# Reading the interface between a minibinder and RsmG

Our target is the bacterial ribosomal RNA small subunit methyltransferase G, or RsmG: MSKEEFIRLLETKGIFLKEFQIKQFQLYFKTLVEWNKKMNLTAITDEEEVYLKHFYDSLTIAFDFDFNNQSIIDVGAGAGFPSIPLKIVYPDLKITIVDSLTKRITFLNHLFQELALSDCKAISARAEEYAKDNREKCDIVMARAVAKLNILDELCLPLVKVGGYFLALKGLKADEELNEAKKGISILGGKVEKVVDFTLTNENHRSNIVIKKIKATPNKFPRMFAKIKKQPL

We start from this minibinder of 75 residues: SIQAAVKKIEKYIDNLGKLRAIYLEGGVGAGELRRVLARMGKQMRQRARRNPDPRVAAAYRRFQRADRALLRLIS

Backbone model:
Amino acid sequence: MSKEEFIRLLETKGIFLKEFQIKQFQLYFKTLVEWNKKMNLTAITDEEEVYLKHFYDSLTIAFDFDFNNQSIIDVGAGAGFPSIPLKIVYPDLKITIVDSLTKRITFLNHLFQELALSDCKAISARAEEYAKDNREKCDIVMARAVAKLNILDELCLPLVKVGGYFLALKGLKADEELNEAKKGISILGGKVEKVVDFTLTNENHRSNIVIKKIKATPNKFPRMFAKIKKQPL
Amino acid sequence: SIQAAVKKIEKYIDNLGKLRAIYLEGGVGAGELRRVLARMGKQMRQRARRNPDPRVAAAYRRFQRADRALLRLIS
Repeated sequence: MSKEEFIRLLETKGIFLKEFQIKQFQLYFKTLVEWNKKMNLTAITDEEEVYLKHFYDSLTIAFDFDFNNQSIIDVGAGAGFPSIPLKIVYPDLKITIVDSLTKRITFLNHLFQELALSDCKAISARAEEYAKDNREKCDIVMARAVAKLNILDELCLPLVKVGGYFLALKGLKADEELNEAKKGISILGGKVEKVVDFTLTNENHRSNIVIKKIKATPNKFPRMFAKIKKQPL
Repeated sequence: SIQAAVKKIEKYIDNLGKLRAIYLEGGVGAGELRRVLARMGKQMRQRARRNPDPRVAAAYRRFQRADRALLRLIS
């Protein structure tokens, strides 16, 4: 996906980038590749692959969910995906990235300054530990395809305020993972509102899952991570 | 602010003009354009409800006219 194709495909979705935002995506790519020489932020460094598999892929959730000025916690975002592409397009979003790897946090703080992004912060923490002081305060929690859905649900739903959303971006068809996770989602106070299955241009399968927080998560969740991993709800 | 809300609605009106041009050039299909227009319409309706000022309402009515004109074009 060339930069020009990226811009045109977003326009067909009703997303019209300003010149400043186009420059922010260009600078994001350059910064990512440069820092990736020193630390392993991503396996994908080809410009056209970054525009497709990182930038455009991150924005696909905006085709079926309305972003404006919400607070977002992005769990395990790595090099800032999906939340930073969304922040470029929707500059009024308030982004907190939670990632346990300190080197990623250093990169992200540099990236926020390079792109002139306001209302962005990166926290070095485990998601279940972060939830102790940040329970049910956030409008939206996001996670991209790092773990199975039933694990992600217990890490993420305790952070979501009632009436808010957990948005899970999965790198495959989510049918089996949804079947395994549906009871746990209900226990944690969530309800699956929408599942969007699609392919990226070169036949990569994706599922974007919208889970509404309809009631409070019981105080015993999240459990310790070892328990979550060993015995997912 | 009221002026910020009016400016955002006016930007969406400009975007409808751009989508019309893309459609006429064959860059987007009628089915996809209908989905985009439905999403934009929902967003602008919610924005108008949050700011019940006559100036915002007037801008929203201009958006509705442009939206209906584009829907007729693709019908």

The site on the target combines helical residues, R8, E11, T12, K13, A62 and F63, with loop residues, G14, F16, K18, F65 to N69 and Y90 to D92. At the start, the binder's first helix sets N15, K18, L19 and I22 against target F16, and its loop rests V28 on target T12. Its second helix meets target K13 with E32 and V36, target F63 with R39, and target D66 with Q43.

Every structure here, and every gain, loss or tie, is computed rather than measured. I compare each design with the reference, the best one so far, beginning with the starting sequence. Mutations are always in the binder.

## 1. N15->E

Relative to the reference, N15->E makes the predicted interaction much weaker. Binder N15, in the first helix, lies against target F16; with glutamate there, the binder cannot be placed reliably. A charge beside an aromatic ring may be costly, though this mutation alone cannot separate charge from shape.

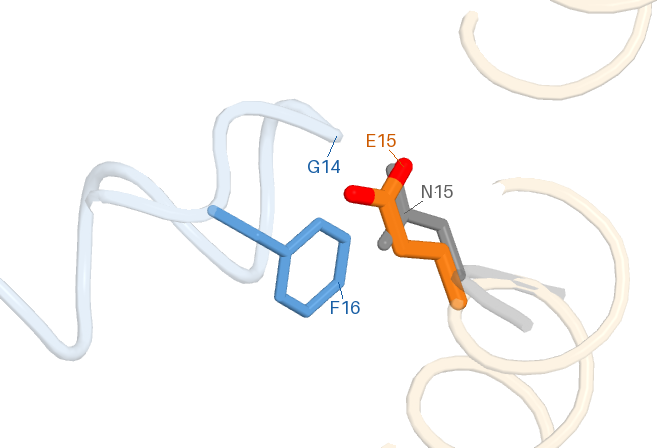
N15->E beside target G14 and F16, with the old side chain gray, the new one orange and target residues blue. Throughout, dashed lines are the polar contacts of just the one model drawn; the discussion ignores those that don't recur across predictions.

## 2. I22->L/G27->R/Q46->R

With I22->L/G27->R/Q46->R, the modelled complex seems about as tightly bound. In the first helix, leucine covers target E11 and F16 just as isoleucine does. Binder R46, in the second helix, turns a glancing contact with target D66 into a salt bridge, while R27, in the loop, approaches the likewise positive target R8. These effects may cancel, or each may be small. The reference stays.

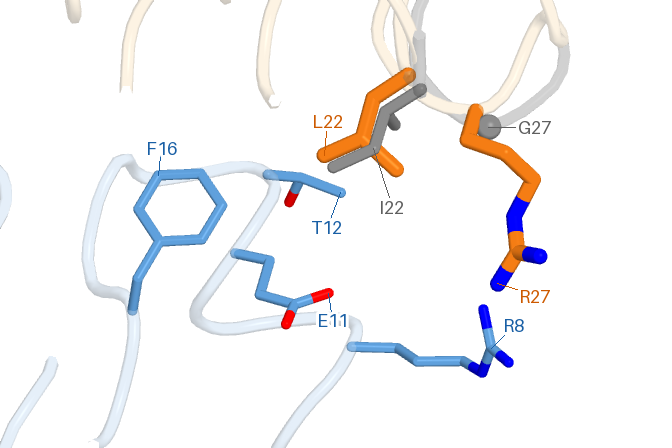
I22->L/G27->R with target R8, E11, T12 and F16.

## 3. R39->P

As for R39->P, the binder is predicted to bind far worse. Binder R39 leans on target F63 and hydrogen-bonds to its backbone, whereas the mutant has no dependable docked position. Proline cannot supply that bond, and since it lacks a backbone NH, it probably distorts the second helix too.

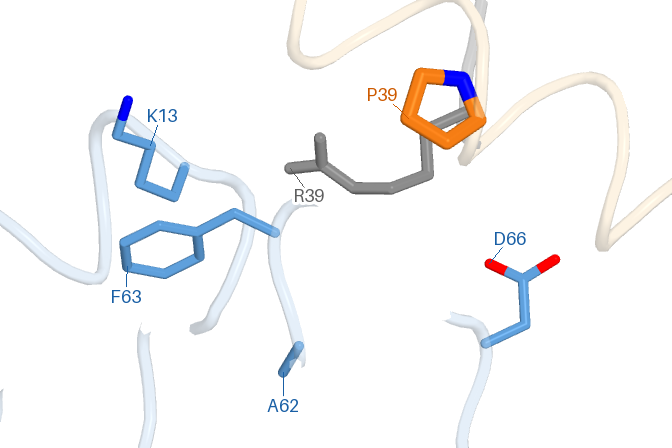
R39->P overlaid on the reference pose, with target K13, A62, F63 and D66.

## 4. N15->L

According to the structural model, N15->L sharply decreases binding. Asparagine's contact with target F16 gives way to an uncertain placement of the whole binder. You might expect leucine to suit an aromatic neighbour, and it is uncharged, so charge alone cannot explain this position. Perhaps the compact, polar amide is what fits.

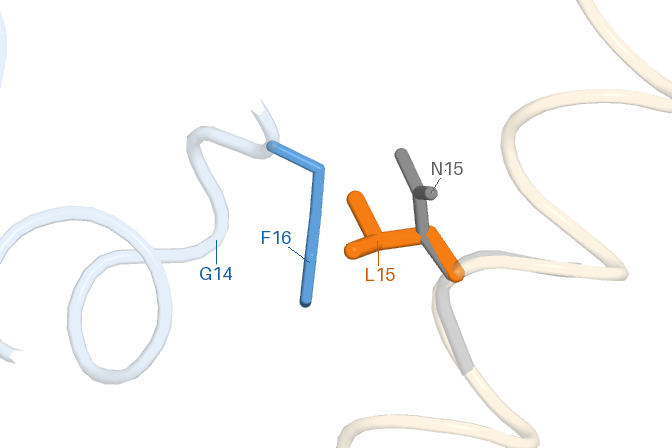
N15->L overlaid on the reference pose, near target G14 and F16.

## 5. G27->R

The way I read the prediction, G27->R is a non-event for binding. The loop glycine only grazes target T12, while arginine lies against target R8 and forms a salt bridge with target E11. Binder K42 also gains a salt bridge to target D66. Repulsion from target R8 may offset these attractions, and we keep the reference.

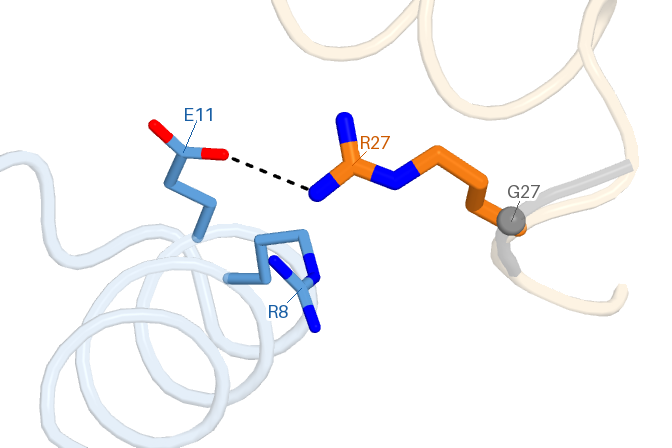
G27->R with target R8 and E11.

## 6. M40->Y

Relative to the reference, M40->Y makes the computed interaction much stronger. This second-helix methionine has no lasting contact with the target. Tyrosine settles against target G14 and hydrogen-bonds to its backbone. Glycine leaves its backbone accessible, which plausibly suits a flat ring tipped with a hydroxyl. We carry Y40 forward in the new reference.

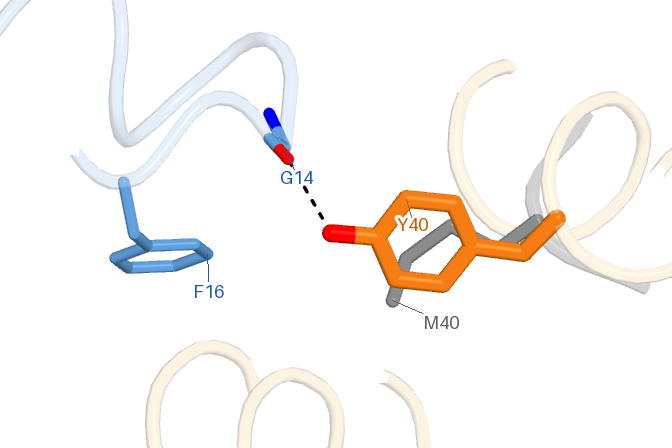
M40->Y with target G14 and F16.

## 7. E32->Y

With E32->Y, the modelled complex seems far more loosely bound. Binder E32, early in the second helix, lies along target K13 and forms a salt bridge with it. With tyrosine, no trustworthy arrangement emerges, likely because the lysine loses its negative partner.

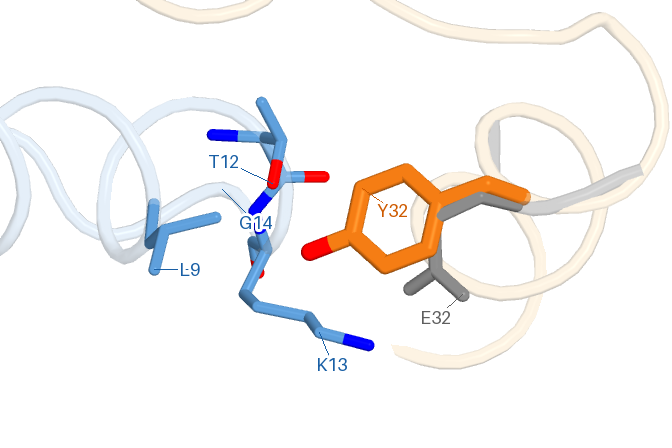
E32->Y overlaid on the reference pose, with target L9, T12, K13 and G14.

## 8. Q43->H

As for Q43->H, the binder ends up with weaker predicted binding. From the second helix, glutamine touches target D66 and hydrogen-bonds to it; histidine rests on target N68 instead. I suspect the stiffer ring cannot put a hydrogen-bonding group where the flexible amide does.

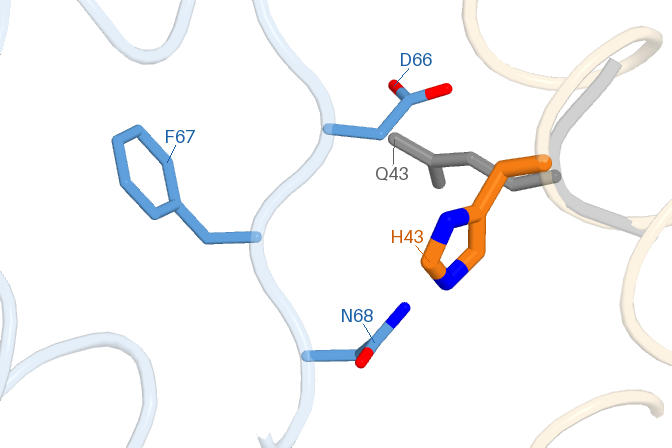
Q43->H with target D66, F67 and N68.

## 9. R50->E

According to the structural model, R50->E leaves binding essentially unaffected. Further along the second helix, arginine merely brushes target N68, and glutamate makes no consistent contact, though binder R47 picks up a hydrogen bond to target N68. A position at the rim can apparently tolerate charge reversal. The reference keeps R50.

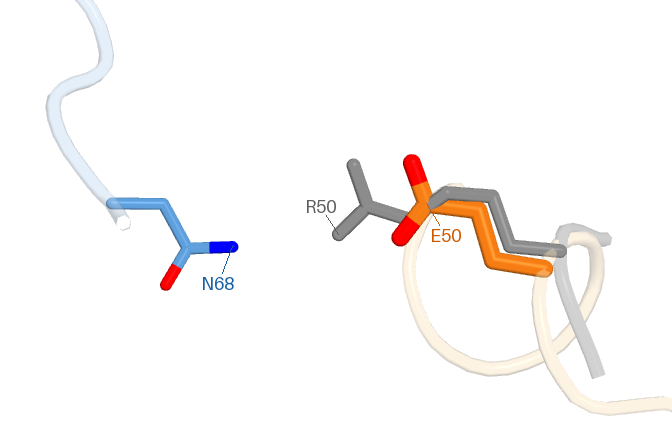
R50->E with target N68.

## 10. V28->S/E32->Y/R50->N

The way I see it, V28->S/E32->Y/R50->N is a large loss for predicted binding. In the reference, these positions respectively rest on target T12, pair with target K13 and skim target N68; the mutant's placement is unresolved. E32->Y is very damaging alone and could account for this, so we learn little about its companions.

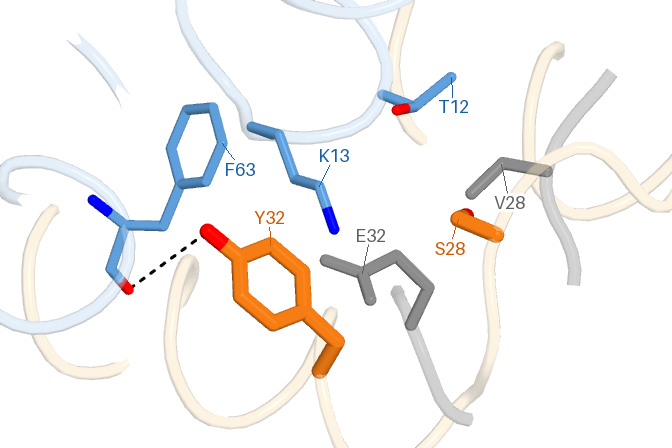
V28->S/E32->Y with target T12, K13 and F63.

## 11. N15->G

Relative to the reference, N15->G makes the predicted interaction far weaker. Without a side chain, the position all but loses contact with target F16, and glycine may also loosen the helix. Glutamate, leucine and glycine all fare badly, which suggests a need for asparagine's particular size and polarity.

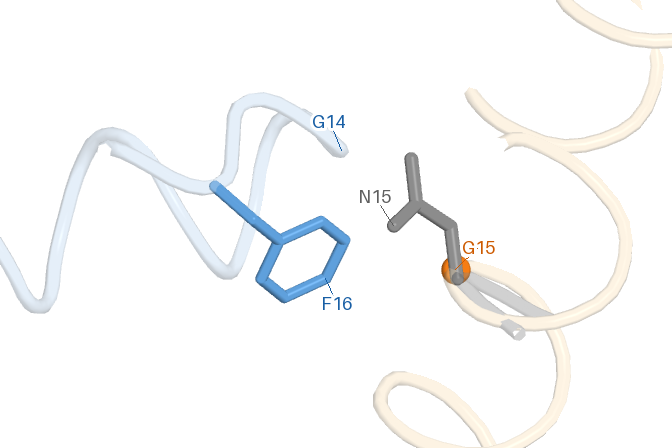
N15->G with target G14 and F16.

## 12. E32->K

With E32->K, the computed complex seems much more loosely bound. A positive charge replaces the salt-bridge partner of target K13, and the binder finds no convincing position. Repulsion may contribute, but neutral tyrosine also fares badly, so the missing carboxylate is the simpler explanation.

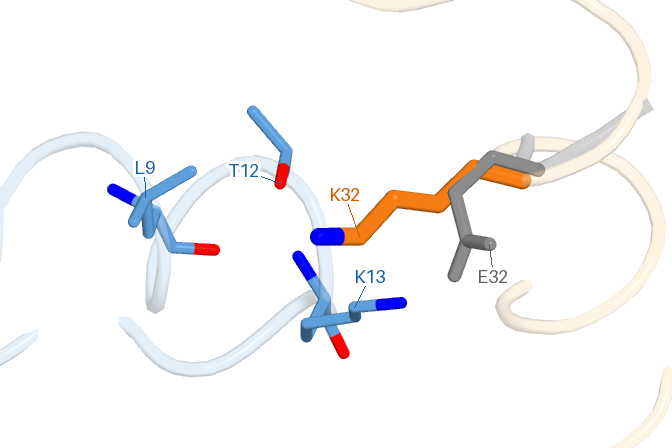
E32->K overlaid on the reference pose, with target L9, T12 and K13.

## 13. K11->E

As for K11->E, the binder is expected to bind better. This first-helix lysine has no stable contact in the reference, although it sits near target K18 in the starting design. Glutamate only just reaches that residue, and binder L19 loses its contact with target G14. The direct contacts explain little; longer-range attraction replacing repulsion is a reasonable guess. This design becomes the reference.

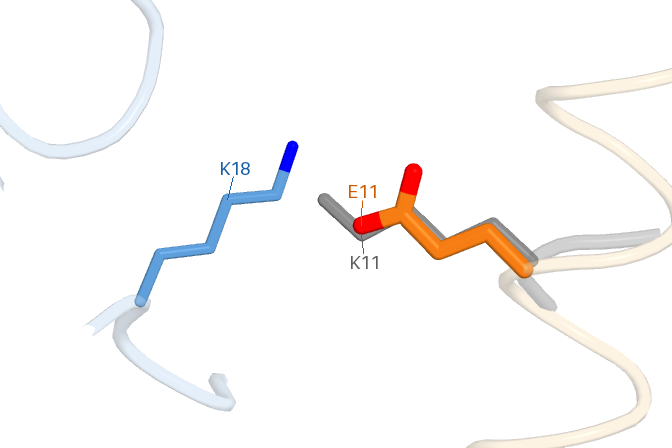
Binder K11->E with target K18.

## 14. R50->Q

According to the structural model, R50->Q leaves binding about where it is. Neither side chain holds on to the target. Elsewhere, binder R47 gains a hydrogen bond to target N68, while binder I22 slips off target E11. Again the position looks tolerant, and the reference stands.

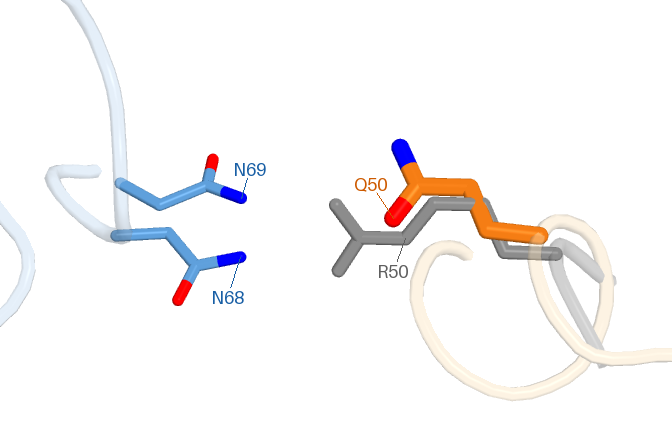
R50->Q with target N68 and N69.

## 15. G27->R/K42->R/R50->Q

The way I read the prediction, G27->R/K42->R/R50->Q is a gain for binding. Where glycine hardly reaches target R8 and T12, binder R27 lies against R8 despite their like charges, hydrogen-bonds to its backbone and forms a salt bridge with target E11. In the second helix, R42 keeps lysine's salt bridge to target D66 and adds packing, while Q50 hydrogen-bonds to target N69 from a previously idle position.

The surroundings shift too. Binder V36 meets target G14, and binder Q43 hydrogen-bonds to the backbone of target F67 and, through its own backbone, to target N68. Binder I22, V28 and R39 stop packing against target F16, T12 and F63, respectively.

G27->R and R50->Q are each neutral alone, but K42->R is never isolated, so the gain could come from it or from the combination. All three enter the reference.

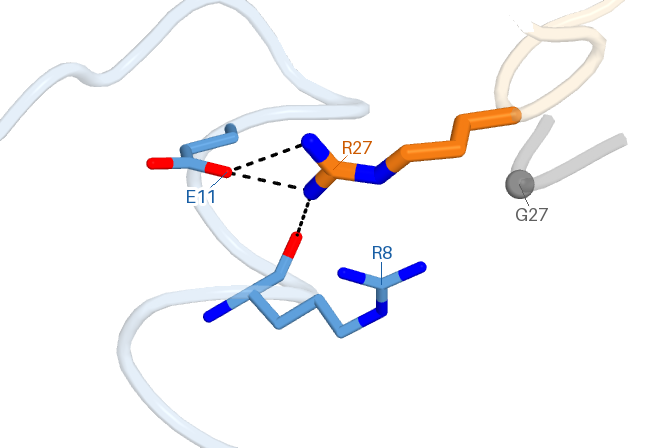
G27->R with target R8 and E11.

## 16. E32->F/Q43->R/R47->M

Relative to the reference, E32->F/Q43->R/R47->M makes the modelled interaction much weaker. Binder F32 loses the salt bridge to target K13 and scarcely touches it. Binder R43 trades hydrogen bonds for packing against target N68 and Y90. Binder M47 gives up arginine's hydrogen bond to target N68 and salt bridge to target D92, and binder V36, R42 and Q50 also shed contacts. Losing polar pairings along the second helix is the likely cause, but I cannot apportion the blame.

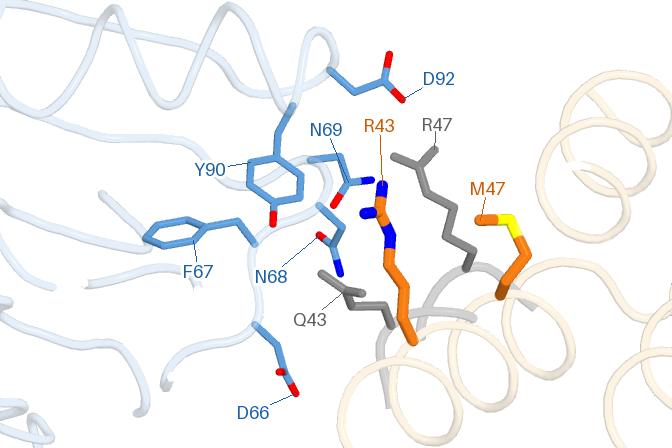
Q43->R/R47->M with target D66 to N69, Y90 and D92.

## 17. Q46->N

With Q46->N, the predicted complex seems about as tightly bound. Either amide only skirts target N68, which may be why shortening it matters little. Binder V28 returns to target T12, while binder R47 stops packing against target N68. We keep Q46.

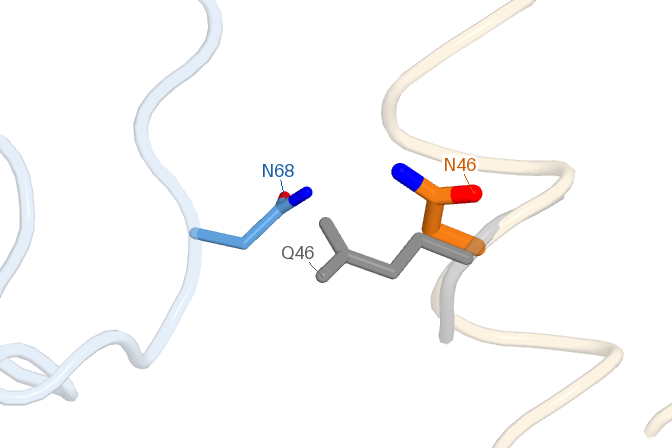
Q46->N with target N68.

## What this target wants from a binder

The best overall is design 15, carrying K11->E/G27->R/M40->Y/K42->R/R50->Q. Its interface is confidently modelled, and it is predicted to bind far better than the start.

Here is its sequence: SIQAAVKKIEEYIDNLGKLRAIYLEGRVGAGELRRVLARYGRQMRQRARQNPDPRVAAAYRRFQRADRALLRLIS

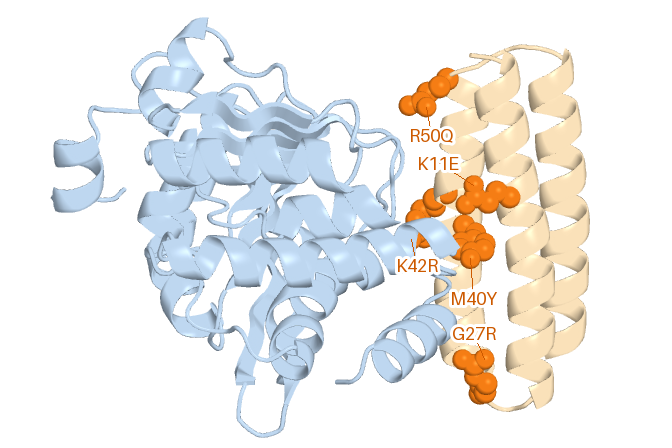
The whole final complex, with the target pale blue, the binder pale orange and side chains that differ from the start as orange spheres.

On the binder's first helix, the predictions favor asparagine at 15, joining K18 and L19 around target F16, and glutamate at 11, which forms a salt bridge with target K18 in the final complex. On the second helix, they favor a negative charge at 32 for target K13, tyrosine at 40 against the backbone of target G14, and glutamine at 43 to hydrogen-bond with the target loop from D66 to N68.

Arginines at binder positions 27, 42 and 47, facing target E11, D66 and D92, have support only from combined mutations, and positions 46 and 50 look permissive. The predictions argue against replacing binder N15 or Q43, removing the acid at 32, or putting proline into the helix at 39.